The target is a YCII-related domain-containing protein from Arthrobacter.

Target sequence: MQYVAFYSPSPTGFGKVAEVYSRHLAYVNEQGALGKIIGIGTFDAPETNGAMCIFTSRAAAEEFLAGDPFVQEGVVDASGIREWDPLTFTGATK

Starting minibinder sequence: QSLREIMRKILKKMKKIFEIRMKINDRMVEEDKKNGGKVQKKVIDFALGLMKFNKKIHRLENALQ

Folding the sequences together gives this model.
């Protein structure tokens, strides 16, 4: 079971993205070093389509969203946490 | 395992460069805020470059696992 949240750019706060970005990246690296993040990334055109974060547990997802400078500073709006139980295919090609 | 040792040294240097670039970004943001309150496009582009560099670091780190 994986735990997924989506970020949407805040209509009023996304203009602060550049000033918060270094703190967000430091936070992502800190949380990732604890083994809590499976994946994090932006979609194409992230100023419209936002980003997605995938975690190892609901507790990890909740902790991450509560402490993320992007959420705390209103740069992005976080979705609810969705449970995702994927099939993984070992022969997938790039 | 000589190649893996070389790549680990490169990774260590990339992490140091990343930290320096994070500090440069912070200075650029503070400079813009001091004299106008708005962050310029060049600072936004630099911050996006930080994200891309961080991804390269993590991809290399994962390959060495």
């Amino acid at each position: 079971m994986q735990y997924v949240a989506f970020y949407s750019p805040s209509p009023t706060g996304f203009g602060k993205v550049a000033e918060v970005y270094s703190r967000h990246l430091a936070y992502v690296n800190e949380q990732g070093a604890l083994g809590k993040i499976i994946g994090i990334g932006t979609f194409d055109a992230p100023e419209t389509n936002g980003a997605m974060c995938i975690f190892t547990s609901r507790a990890a997802a909740e902790e991450f969203l509560a402490g993320d400078p992007f959420v705390q500073e209103g740069v992005v709006d976080a979705s609810g946490i969705r449970e995702w139980d994927p099939l993984t295919f070992t022969g997938a090609t790039k | 395992q000589s190649l893996r040792e070389i790549m680990r040294k490169i990774l260590k240097k990339m992490k140091k460069i990343f930290e320096i670039r994070m500090k440069i970004n912070d200075r650029m943001v503070e400079e813009d805020k001091k004299n106008g309150g708005k962050v310029q496009k060049k600072v936004i582009d630099f911050a996006l470059g930080l994200m891309k560099f961080n991804k390269k670091i993590h991809r290399l780190e994962n390959a060495l696992q």

All structures here are predicted, and every effect on binding is computed from them rather than measured.

## Round 1: L48M and L50F

With L48M and L50F in its second helix, the binder is less likely to bind, by the model. In the starting design, L48 only grazes target Y21 and L50 only grazes target L25. The variant cannot be placed confidently on the target, so there are no new contacts to explain the loss. The starting design remains the template, the best design so far and the one on which substitutions are made.

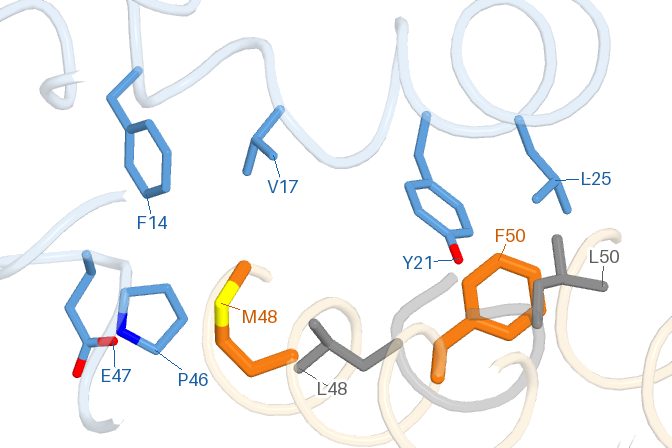
L48M and L50F near target Y21, L25, P46 and E47, with old side chains in gray, new ones in orange and target residues in blue. Each close-up shows one of several predicted models, with close polar atoms joined by dashes; the text goes by what most predictions agree on, which may be fewer bonds.

## Round 2: H58N

H58N, further along the second helix, leaves predicted affinity about the same. Histidine and asparagine each hydrogen-bond to target N29, which suggests that either polar side chain can do this job. Elsewhere, binder M22 loses its packing against target L25, with no evident net cost. The template keeps H58.

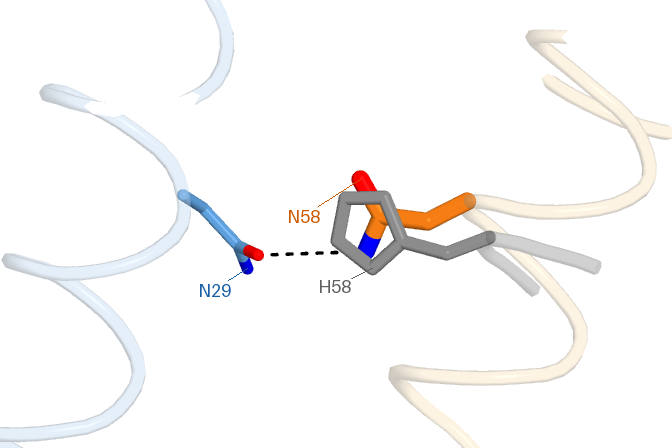
H58N beside target N29.

## Round 3: L48M

Given L48M alone, the binder is about as likely to bind as the template, by the model. The flexible methionine rests against target Y21, which leucine hardly reaches, but the closer contact brings no clear benefit and is not kept. Because L48M is tolerated by itself, the loss in round 1 probably comes from L50F, alone or in combination with it.

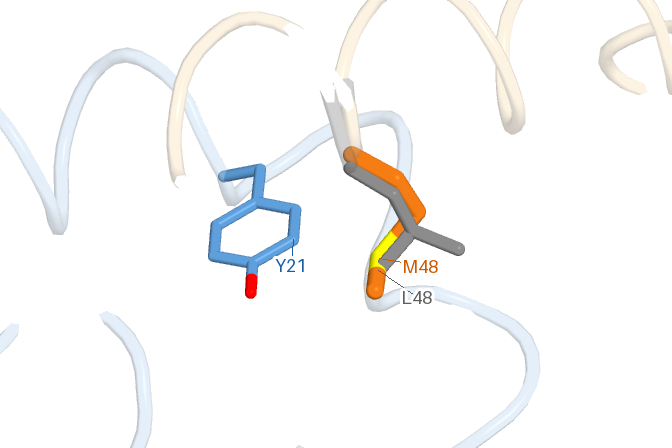
L48M beside target Y21.

## Round 4: L48A and L50R

Predicted affinity decreases with L48A and L50R. The leucines' light contacts with target Y21 and L25 give way to a complex too uncertain to read. Alanine removes nonpolar surface and arginine brings a charge near a hydrophobic patch, so either could be responsible. Both leucines stay.

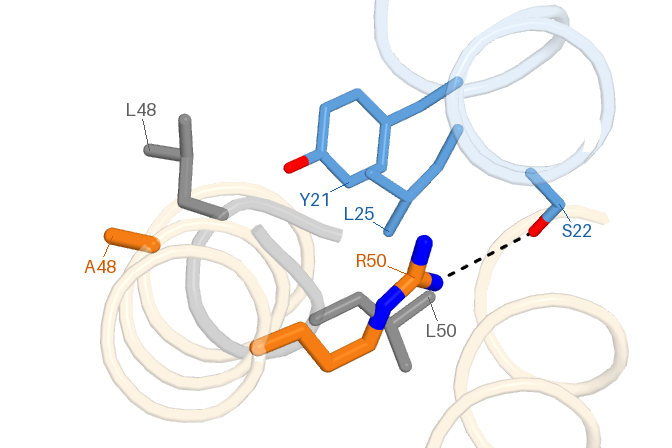
L48A and L50R with target Y21, S22 and L25.

## Round 5: N54D

N54D, in the second helix, makes the binder far more likely to bind, by the model. The asparagine hydrogen-bonds to target N29, whereas the aspartate gives up that bond and merely brushes target Y21 and L25.

The rest of the interface shifts too. Binder M22 trades target L25 for Y21, binder I44 gains packing on target V17, and binder L48 on target P46. Meanwhile, binder D26 loses its hydrogen bond to target S22, and binder A47 its packing on target Y21. The aspartate's own contacts do not explain the gain, which may instead reflect a better seating of both helices. N54D enters the template.

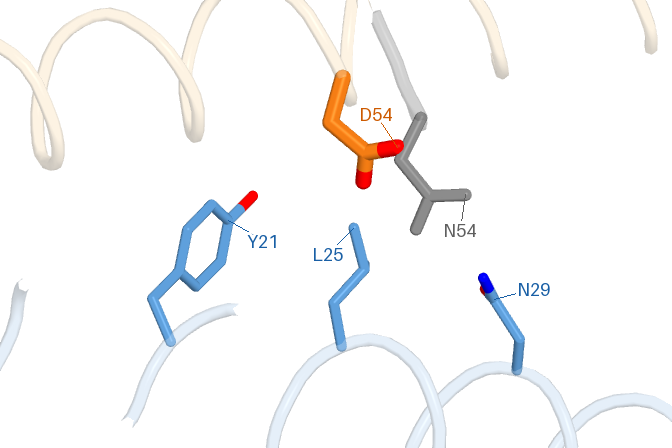
N54D with target Y21, L25 and N29.

## Round 6: F18Y and D26I

When the first helix receives F18Y and D26I, predicted affinity decreases sharply. In the template, F18 lies against target L25 and D26 just reaches target S22, but the variant has no reliable placement. The tyrosine hydroxyl may be unwelcome in a nonpolar contact, or isoleucine may suit the serine's surroundings poorly. Neither substitution is kept.

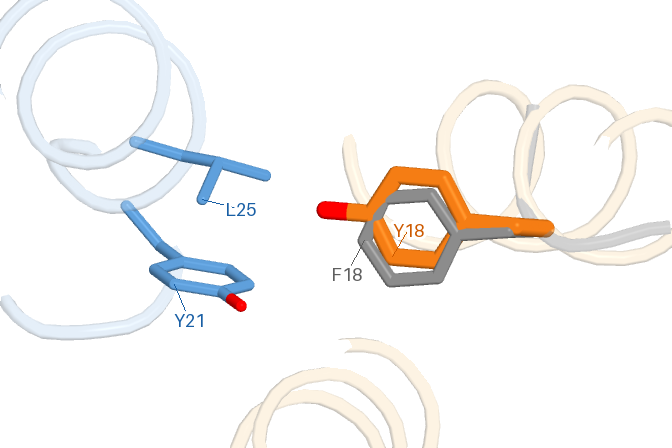
F18Y near target Y21 and L25, with the variant overlaid on the template's pose.

## Round 7: V29I and A47F

V29I and A47F, one in each helix, leave the binder far less likely to bind, by the model. The template's V29 sits against target A18 and E19, and its A47 also meets A18. The variant's position is uncertain. Both substitutions add bulk around the same small target residue, so crowding is a plausible cause. The template is unchanged.

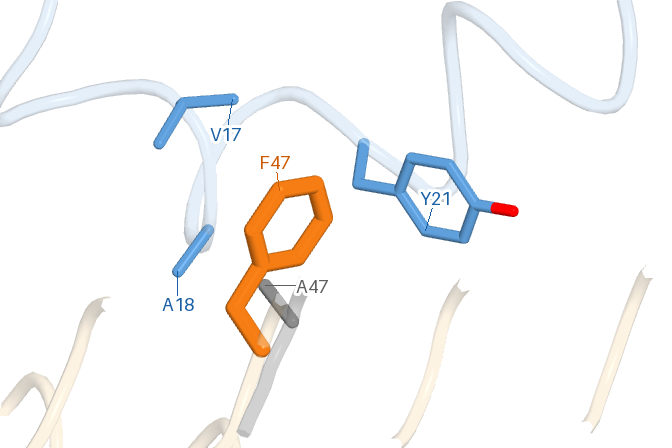
A47F with target V17, A18 and Y21.

## Round 8: K33N and H58D

The pair K33N and H58D brings a large decrease in predicted affinity. Binder K33, in the first helix, forms a salt bridge with target E19, which the shorter, neutral asparagine scarcely reaches. Binder H58 is only lightly in touch with target N29 in this template, and aspartate finds no stable partner. The lost salt bridge is the likelier cause, although the two effects are not separated. K33 and H58 stay.

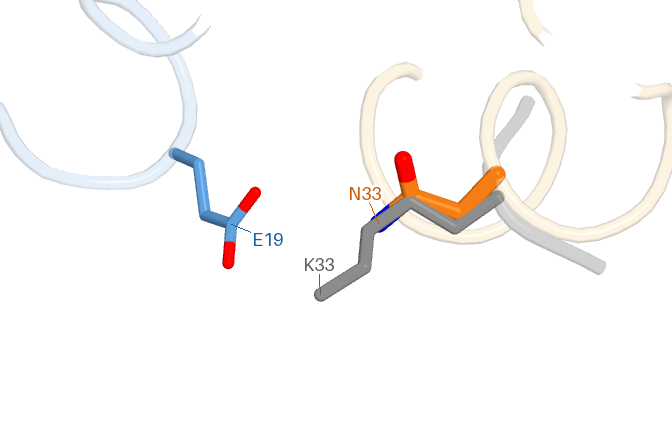
K33N beside target E19.

## Round 9: V29E

With V29E alone, the binder is far less likely to bind, by the model. Valine packs against target A18 and E19. Glutamate keeps the E19 contact but loses A18, and it sets one negative charge beside another. Repulsion and lost nonpolar packing probably outweigh a new contact between binder V39 and target G15. The template retains V29.

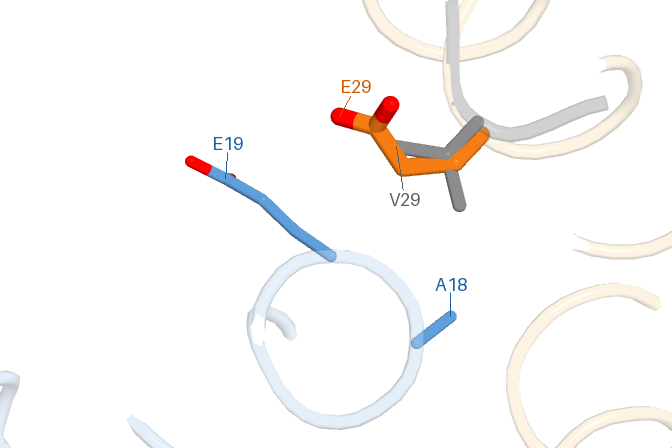
V29E with target A18 and E19.

## Round 10: A47L and L50D

Predicted affinity decreases steeply after A47L and L50D. Leucine at binder position 47 covers target V17, A18 and Y21, where alanine meets only A18. Aspartate at position 50, however, gives up most of leucine's contact with the Y21 ring. Binder I44, L48 and M51 also lose their packing on target V17, E47 and F70, respectively. A charge beside the ring may be costly, or the larger residue at 47 may lift its neighbours away. Both substitutions are dropped.

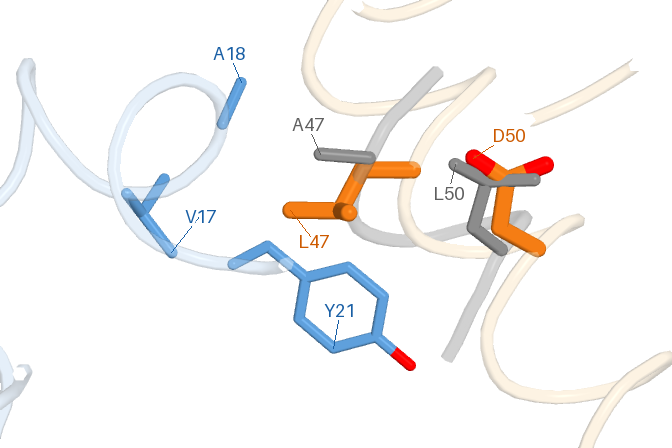
A47L and L50D with target V17, A18 and Y21.

## Round 11: L48W and K55T

A binder carrying L48W and K55T is much less likely to bind, by the model. In the template, L48 leans on target loop residues P46 and E47, while K55 hydrogen-bonds to T42 in a target strand. No trustworthy arrangement emerges for the variant. Tryptophan could be too bulky for the loop, and threonine too short to reach the strand. Neither is carried forward.

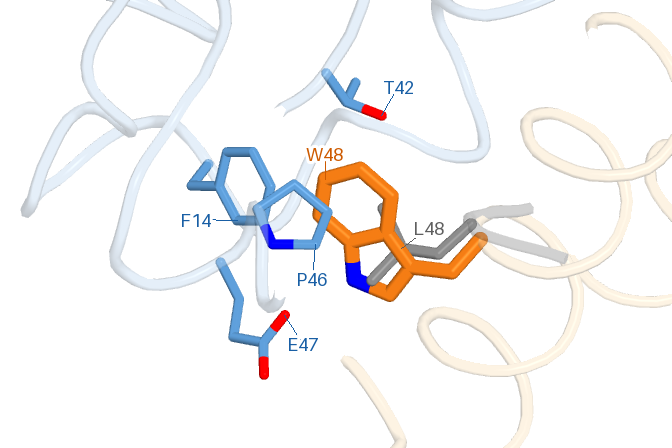
L48W with target F14, T42, P46 and E47.

## Round 12: I44F

I44F, early in the second helix, greatly decreases predicted affinity. Isoleucine fits against target G15 and V17, while phenylalanine contacts F14, V17 and E47. Binder K55 gains a hydrogen bond to the backbone of target T42, but binder L48 loses its packing on target P46 and E47. The ring seems to make its contacts at a neighbour's expense, a reason to look beyond the substituted residue. I44 stays.

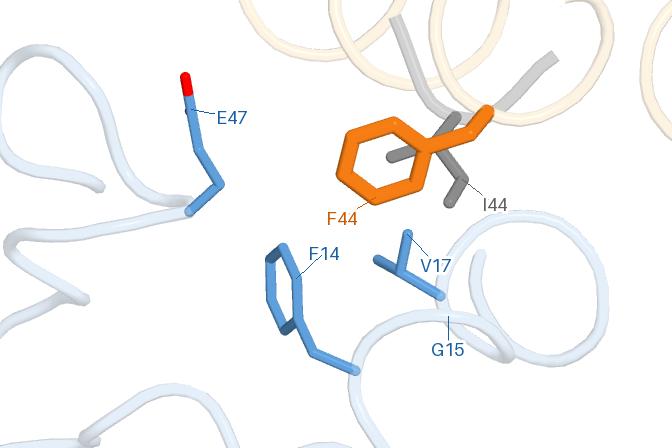
I44F with target F14, G15, V17 and E47.

## Round 13: M22F and V29F

M22F and V29F make the binder far less likely to bind, by the model. The template's M22 lies across target Y21 and S22, and its V29 across A18 and E19. The variant does not settle into a dependable position. Rigid rings may not fit where the first helix runs along the target helix, though neither substitution can be singled out. The template stands.

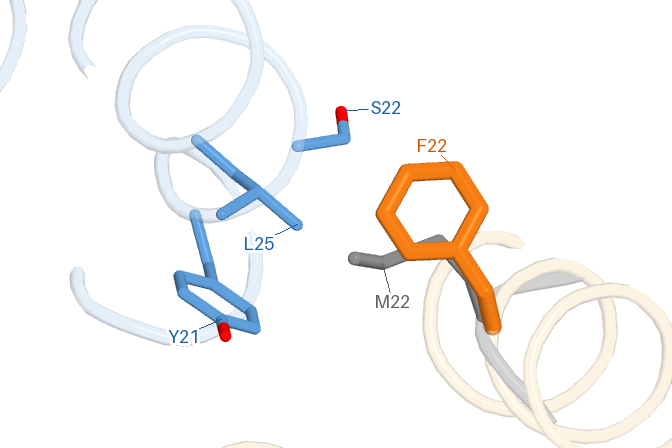
M22F near target Y21, S22 and L25, with the variant overlaid on the template's pose.

## Round 14: V39P and A47V

With V39P and A47V, predicted affinity increases. In the loop between the binder's helices, proline rests on target G15, which V39 only skims. Valine at binder position 47 extends alanine's contact with target A18 to V17 and Y21.

Leucine reaches those same residues in round 10, so that loss may reflect its extra size or its partner, L50D. Here valine may fill the space without crowding, and proline may stiffen the loop, but the credit belongs to the pair. Both join the template.

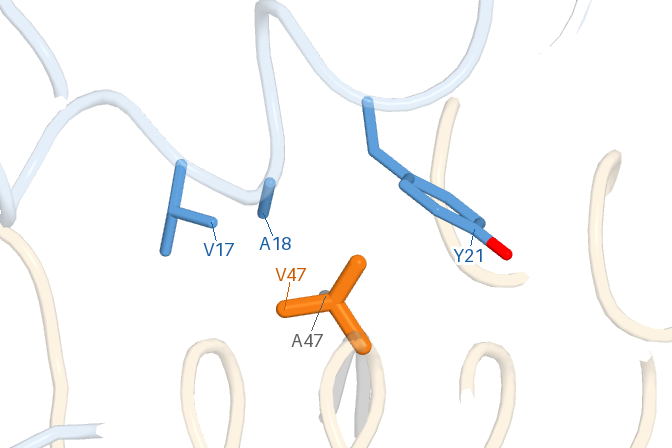
A47V with target V17, A18 and Y21.

## Round 15: V43T and K55R

After V43T and K55R, both in the second helix, the binder is more likely to bind, by the model. Binder position 43 makes only glancing contact with target A18, whether valine or threonine. Arginine at 55 preserves lysine's hydrogen bond to target T42 and adds packing against G41. Its broad, flat end may suit the backbone that glycine leaves exposed, although a contribution from V43T cannot be excluded. The template takes both.

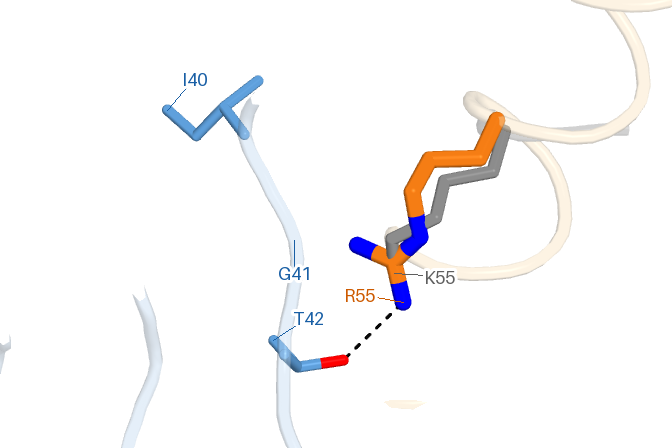
K55R with target I40, G41 and T42.

## Round 16: L48W and L50Y

L48W and L50Y together cause a large decrease in predicted affinity. Tryptophan keeps leucine's contact with target P46 and adds F14, while tyrosine stays on target Y21. Binder M51 and D54 gain packing on target T42 and L25, respectively, and binder D45 no longer sits near the like charge of target E47.

These changes look helpful, yet binder M22 loses its packing on target Y21 and S22. One reading is that bulk on the second helix pries the first away. The leucines are retained.

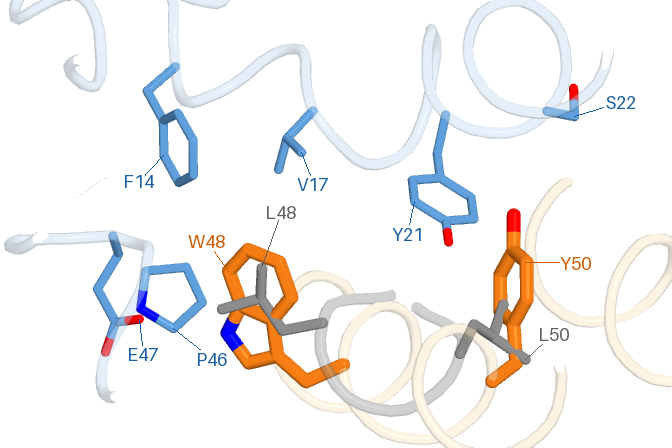
L48W and L50Y with target F14, V17, Y21, S22, P46 and E47.

## Round 17: L50A and M51L

With L50A and M51L, the binder is far less likely to bind, by the model. Alanine loses L50's packing on target Y21 and makes no lasting contact. Leucine at 51 still meets Y21 but exchanges methionine's contact with target F70 for T42.

Binder L48 and D54 gain packing on target E47 and L25, respectively, and binder D45 is no longer close to E47. Against that, binder M22 loses target S22 and binder R55 loses target G41. Thinner coverage of the target's aromatic rings may explain the result. Neither substitution is kept.

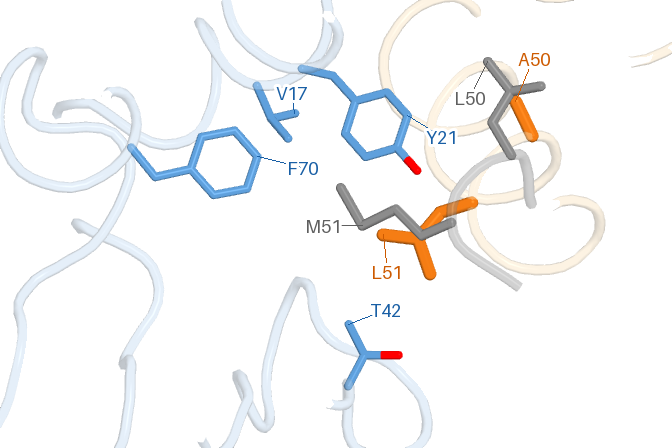
L50A and M51L with target V17, Y21, T42 and F70.

## The resulting design

The best design is the template from round 15, carrying V39P, V43T, A47V, N54D and K55R. Its interface is predicted with confidence, and by the model it is far more likely to bind than the starting design.

Final sequence: QSLREIMRKILKKMKKIFEIRMKINDRMVEEDKKNGGKPQKKTIDFVLGLMKFDRKIHRLENALQ

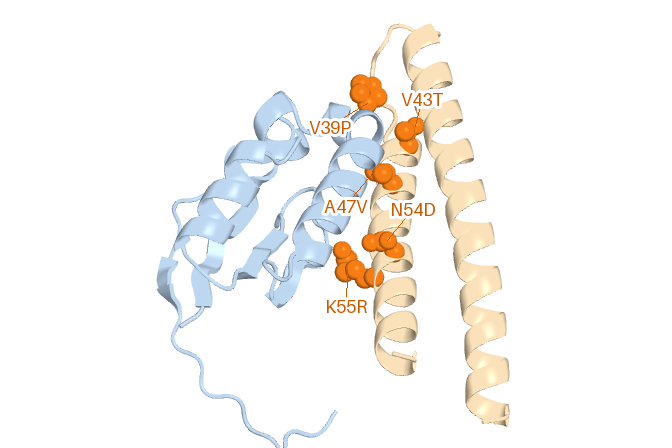
The whole final complex, with the target in pale blue, the binder in pale orange and side chains that differ from the start as orange spheres.

## What the target wants from a binder

The predictions favor nonpolar packing along the target helix from V17 to L25, supplied by binder F18, M22, V29, I44, V47, L50 and M51. Target Y21 is central, and binder M51 also reaches target F70. At the edges, binder P39 meets target G15 and binder L48 meets target P46.

Around this core, they favor a positive charge at binder position 33 for target E19, arginine at 55 for target G41 and T42, and a hydrogen-bonding residue at 58 for target N29. Binder N25 hydrogen-bonds to the backbone of target A18, though no alternative is tested. Aspartate at binder position 54 gives the only predicted gain traceable to one substitution, apparently an indirect one.

The predictions argue against a negative charge at binder position 29 and phenylalanine at 44, each tested alone. With less certainty, because the evidence comes from pairs, they also disfavor replacing binder L50 or adding aromatic rings at 22, 29, 47 or 48. Medium-sized hydrophobic side chains that leave their neighbours' contacts intact appear to suit these positions best.